Designing a nanobody against a C40 family peptidase

The target is a C40 family peptidase from Streptosporangiaceae.

Target sequence: MTASAGAVAMQATAADAATVTTAQSSSKLSKVAKQRIKAHTAVSVAKKQVGDPYRWGASGPGAFDCSGLVMYAWRKAGVKLPRIAASQFRSVKKKISWKNLKPGDLMFFSGLGHVGMYVGHGNMIHSPHSGARVRIDKLSGYRKAAFVGAVRPGA

Starting nanobody, numbered sequentially: QVQLQESGGGLVQAGGSLRLSCAASGRTFSSYDFGWFRQAPGKEREFVAAVEGRTGPTYYADSVKGRFTISRDNAKNTVFLQMNSLKPEDTAVYYCAGRSGIDFGKQPLPEVYWGKGTQVTVSS

All structures and binding outcomes here are computed rather than measured.

The first mutant combines G98M, R99G and D103N in CDR3 of the starting design, our template. Gly98 grazes target Trp56, and Asp103 has no steady partner. Arg99 lies against target Trp56 and hydrogen-bonds to Tyr54, His114 and the Pro128 backbone. Is this variant a stronger binder than the template?

Prediction: No, much weaker. No reliable binding mode emerges. Losing the arginine's network is a plausible cause, though the three substitutions cannot be separated.

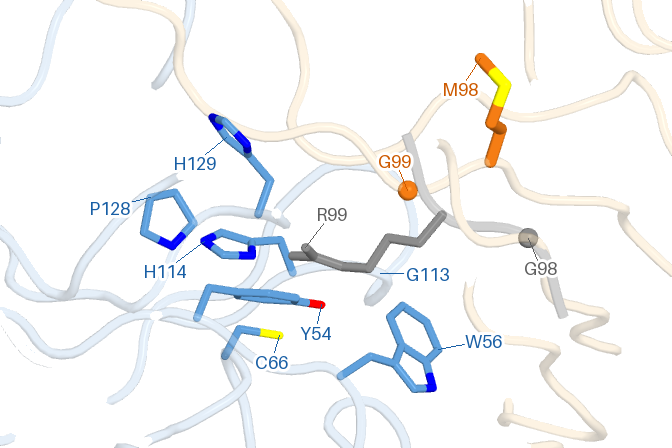
R99G and G98M near target Tyr54, Trp56 and His114, with old side chains gray, new ones orange and target residues blue. Only one of the repeated predictions is pictured each time, with dashes for its possible hydrogen bonds; the text counts only contacts that most of the models share.

In CDR3, Val112 rests against target Gly113. Gain, loss or no change from V112L?

Prediction: A large gain. Leucine keeps that contact and also reaches target Trp56, while the binder's Arg99 adds a hydrogen bond to the Gly113 backbone. The longer hydrophobic side chain probably fills space beside the indole ring. This mutant becomes the template.

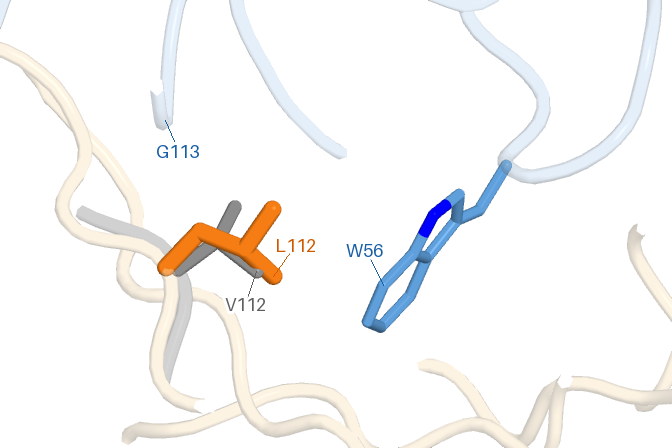
V112L beside target Trp56 and Gly113.

Gly35 in CDR1 skims target Trp56, Tyr59 in CDR2 leans on target Arg55, and Ile102 in CDR3 meets target His129 through packing and a backbone hydrogen bond. In what direction, if any, would G35I, Y59D and I102Y move binding?

Prediction: Sharply downward. The complex cannot be modelled with confidence. Isoleucine may crowd the tryptophan where glycine left room, but either companion could contribute.

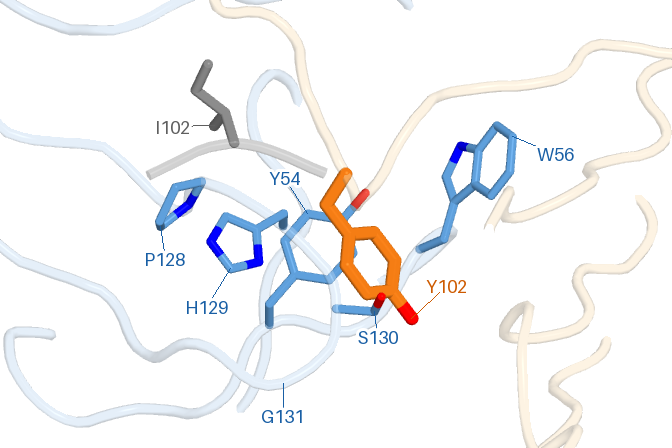
I102Y, superimposed on the template's pose, near target Pro128, His129 and Ser130.

The next mutant carries F34V, R99K and I102P. Phe34 in CDR1 only brushes target Trp56, Arg99 holds its hydrogen-bond network, and Ile102 sits on target His129. Is this variant a stronger binder?

Prediction: No, it binds about as well. Val34 remains marginal and Pro102 still touches His129. Lys99 keeps the Tyr54 bond and Trp56 packing but drops the other bonds, suggesting that a long, positive side chain supplies much of what is needed. The template stays.

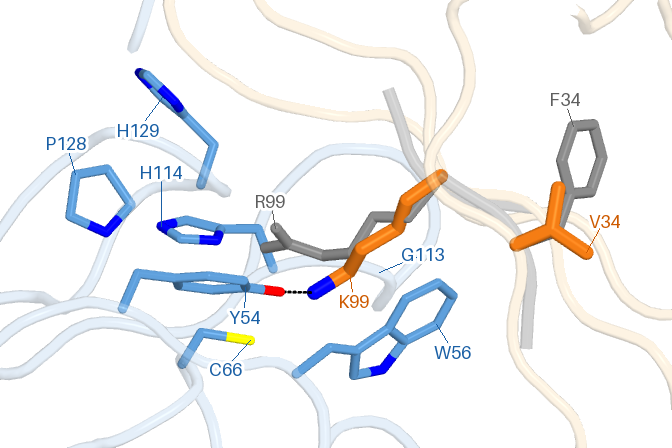
R99K and F34V near target Tyr54, Trp56 and His114.

In CDR3, Ala97 touches target Trp56 and Gly101 grazes target His129. Phe104 spreads across target Met124, His126, Asp137, Tyr142 and Arg143. Is the A97P, G101S, F104I variant a stronger binder than the template?

Prediction: No, weaker. Ile104 has no lasting contact, Ser101 adds little, and the binder's Pro110 shifts from target His114 to His129. Pro97 still meets Trp56 but may strain the base of the loop. No single cause stands out.

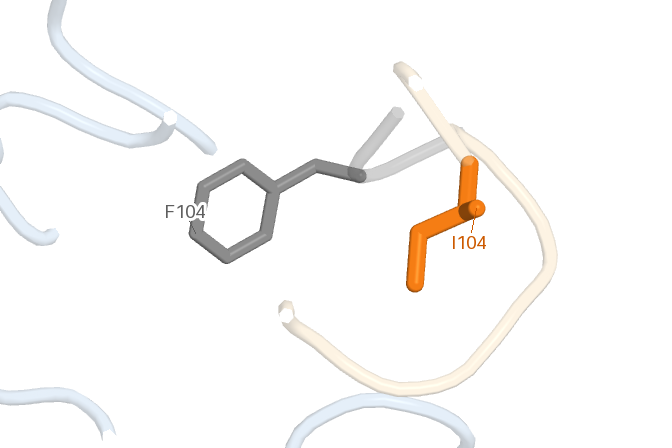
F104I, with the template overlaid on the mutant's pose and no target residue near enough to draw.

The template's Leu112 lies against target Trp56 and Gly113. Gain, loss or no change from L112S?

Prediction: A large loss. Serine hydrogen-bonds to the Gly113 backbone but no longer reaches Trp56. New contacts from binder Pro110 and Trp114 do not compensate, so hydrophobic contact with the target's tryptophan appears to be what counts.

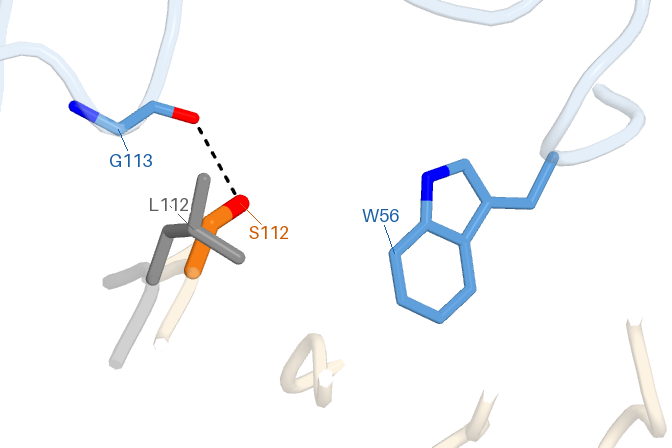
L112S beside target Trp56 and Gly113.

Gly35 and CDR2's Ala50 both border target Trp56, while Glu52 hydrogen-bonds to its backbone and touches target Ser130. In what direction, if any, would G35F, A50T and E52H move binding?

Prediction: Steeply downward. No convincing docking is found. Two small residues grow at once, possibly squeezing out the tryptophan, and the glutamate's bond may also be missed.

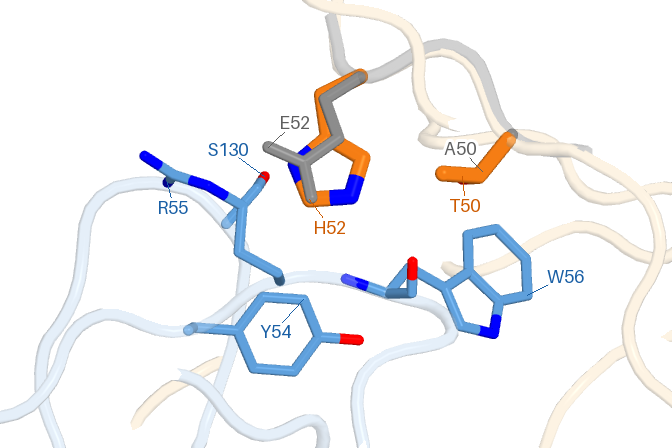
E52H and A50T, superimposed on the template's pose, near target Arg55, Trp56 and Ser130.

Now take G101V, D103S and F104T. Gly101 is barely in reach of target His129, Asp103 makes a backbone hydrogen bond to target Tyr142, and Phe104 covers the patch around target His126 and Arg143. Is this variant a stronger binder?

Prediction: Yes, stronger. Ser103 packs against His129 and hydrogen-bonds to it, Val101 brushes target Ser130, and Thr104 has no steady partner. The loop may settle better toward His129, and the phenylalanine's broad contact seems dispensable. All three substitutions enter the template.

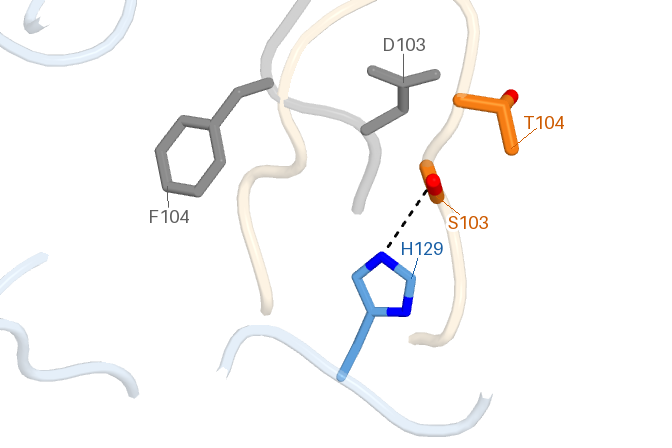
F104T and D103S near target His129, with the earlier binder overlaid on the mutant's pose.

Further along CDR3, Gln107 touches target Asp137 and hydrogen-bonds to Arg143, while Pro108 skims target Tyr142 and Arg143. Ile102 now lacks a steady contact. Is the I102P, Q107D, P108E variant a stronger binder than the template?

Prediction: Yes, stronger. Pro102 rests on target His129 and Glu108 on Tyr142, while Asp107 makes only glancing contacts. Proline may stiffen the loop, and the acids may suit nearby Arg143, although no salt bridge appears. Since I102P also featured in a neutral mutant, it cannot claim sole credit. All three carry forward.

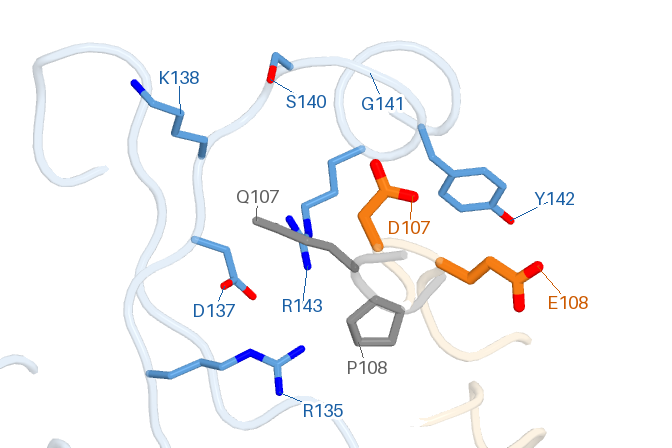
Q107D and P108E near target Asp137, Tyr142 and Arg143.

Asp33 in CDR1 touches target Trp56 and hydrogen-bonds to Ser130. Tyr59 leans on target Arg55, and Asp107 hovers near target Arg143. Gain, loss or no change from D33M, Y59L and D107Q?

Prediction: A large loss. Met33 and Leu59 touch more target residues, and Gln107 stays peripheral. However, the hydrogen bond to Ser130 disappears, as does binder Glu52's contact with it. That serine may need polar partners.

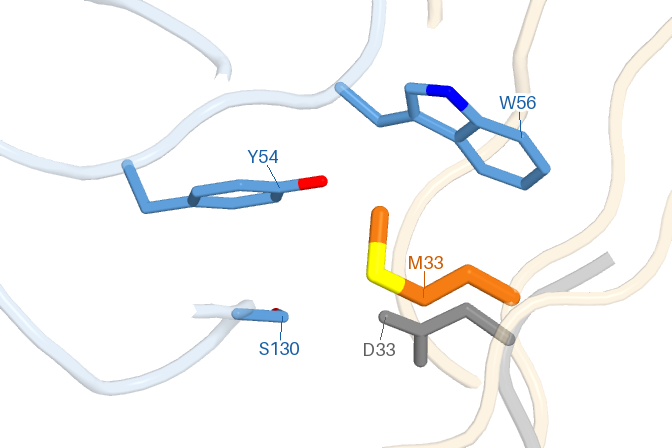
D33M near target Tyr54, Trp56 and Ser130.

Tyr59 sits on target Arg55, Pro102 on target His129, and CDR3's Leu109 among target Phe109, His114 and Arg143. In what direction, if any, would Y59R, P102R and L109V move binding?

Prediction: No direction; it stays about level. Arg59 shifts to target Gly57 and Ala58, Arg102 hydrogen-bonds to target Tyr142, and Val109 meets Tyr142, Arg143 and Ala146. Binder Arg99 loses its His114 bond. These trades may cancel, and the template stays.

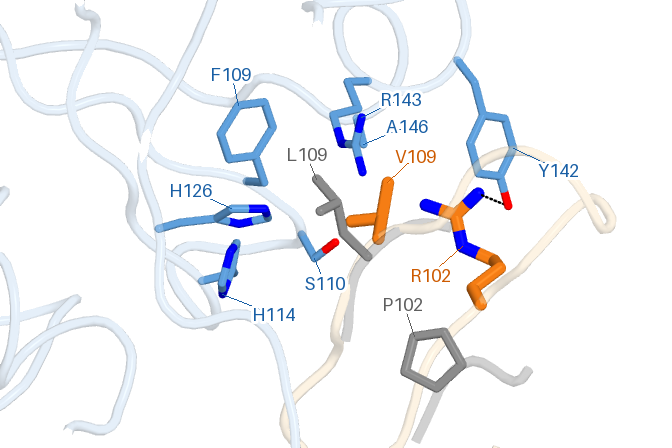
L109V and P102R near target Phe109, Tyr142 and Arg143.

Gly35 hardly touches target Trp56. Is the single G35V variant a stronger binder?

Prediction: No, it's a much weaker binder. Valine contacts Trp56, but the binder's Phe37 and Ala50 lose their hold on it, and Glu52 loses its bond to that backbone. The added bulk probably displaces the ring, which also fits the isoleucine and phenylalanine mutants.

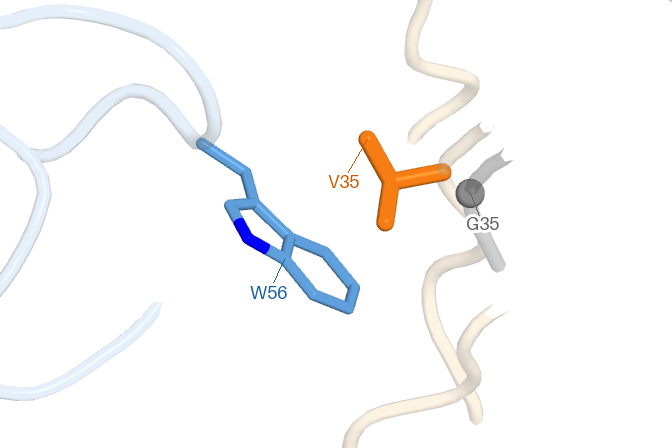
G35V beside target Trp56.

Phe34 skims target Trp56, Ala50 lies against it, and CDR3's Pro110 touches target His114 and His129. Is the F34M, A50F, P110Y variant a stronger binder than the template?

Prediction: No, far weaker. Met34 stays marginal, while Phe50 reaches target Arg55 and Tyr110 reaches target Pro128. Meanwhile the binder's Phe37 leaves Ile84, Leu109 leaves Phe109, and Glu52 loses its Trp56 bond. The two new rings may wedge the surfaces apart.

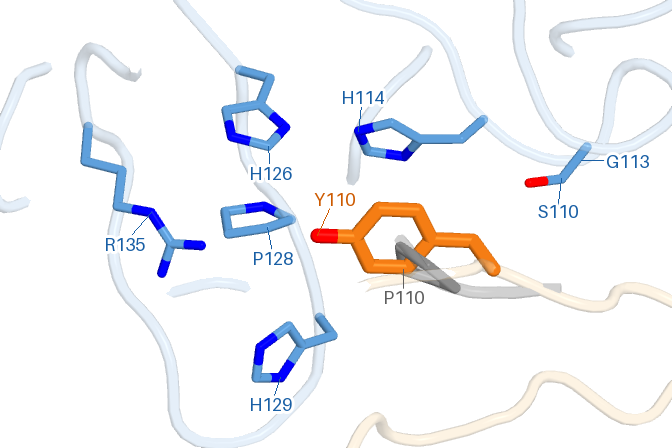
P110Y near target His114, Pro128 and His129.

Ala50 and Leu112 both contact target Trp56, with Tyr59 on neighboring Arg55. Gain, loss or no change from A50K, Y59F and L112H?

Prediction: A large loss. No dependable complex forms in the model. Larger, polar residues around the tryptophan seem likelier culprits than removing a tyrosine hydroxyl.

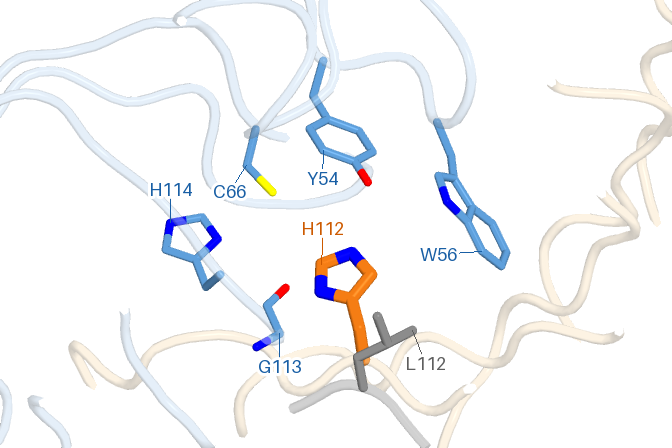
L112H near target Tyr54, Trp56 and Gly113.

Asp33, Ala97 and Leu112 all touch target Trp56, and Asp33 also bonds to target Ser130. In what direction, if any, would D33E, A97L and L112I move binding?

Prediction: Far downward. Glu33 hydrogen-bonds to both target residues and Leu97 still meets the ring, but Ile112 touches only target Gly113, as valine did. That lost reach may be costly, perhaps compounded by crowding at position 97.

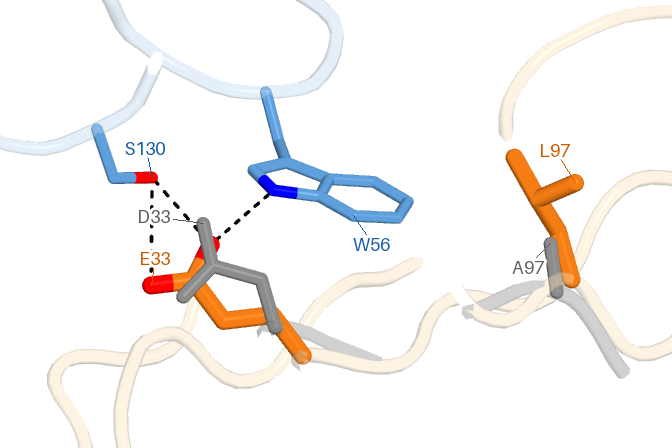
D33E and A97L near target Trp56 and Ser130.

The binder's Leu109 nestles among target Phe109, His114 and Arg143. Is the L109F variant a stronger binder?

Prediction: No, it binds about as well. The ring adds target Met124, His126 and Ala146, and binder Asp107 forms a salt bridge with Arg143. The contacts do not explain why this brings no gain. The template stays.

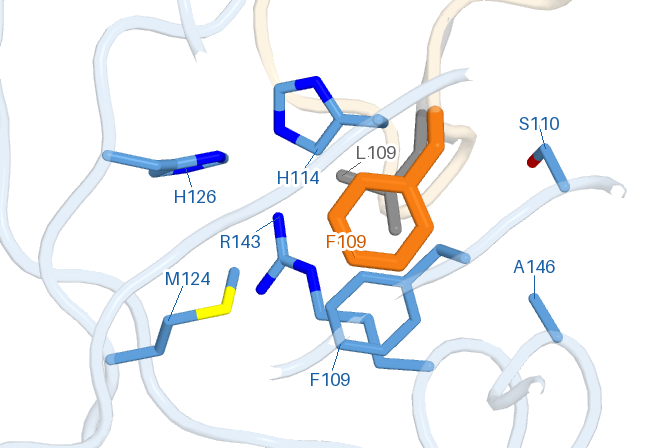
L109F near target Phe109, His114, His126 and Arg143.

The best design carries G101V, I102P, D103S, F104T, Q107D, P108E and V112L. It has a confidently modelled interface and is predicted to bind far better than the start.

Final sequence: QVQLQESGGGLVQAGGSLRLSCAASGRTFSSYDFGWFRQAPGKEREFVAAVEGRTGPTYYADSVKGRFTISRDNAKNTVFLQMNSLKPEDTAVYYCAGRSVPSTGKDELPELYWGKGTQVTVSS

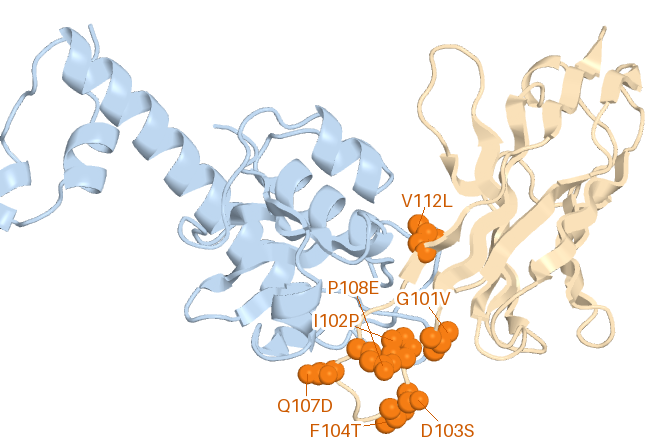
The final complex, target pale blue and binder pale orange, with changed side chains as orange spheres.

The predictions favor, above all, a snug pocket for target Trp56. That means glycine at binder position 35, leucine at 112 and probably alanine at 50 and 97, though the alanines were changed only in combinations. Framework Phe37 and Phe47, never varied, complete the pocket.

Around it, they favor a long, positive residue at 99 for target Tyr54, and retaining Asp33 and Glu52 by target Ser130. The middle of CDR3 does best with Val101, Pro102, Ser103 and Thr104, a stretch that meets target His129, plus acids at 107 and 108 near target Tyr142 and Arg143. These were tested as groups. Position 109 tolerates hydrophobic side chains of several sizes.

The changes to avoid are bulk inside the tryptophan pocket and short or polar residues at 112. Extra contacts often bring no predicted benefit, especially when they disturb the fit around Trp56.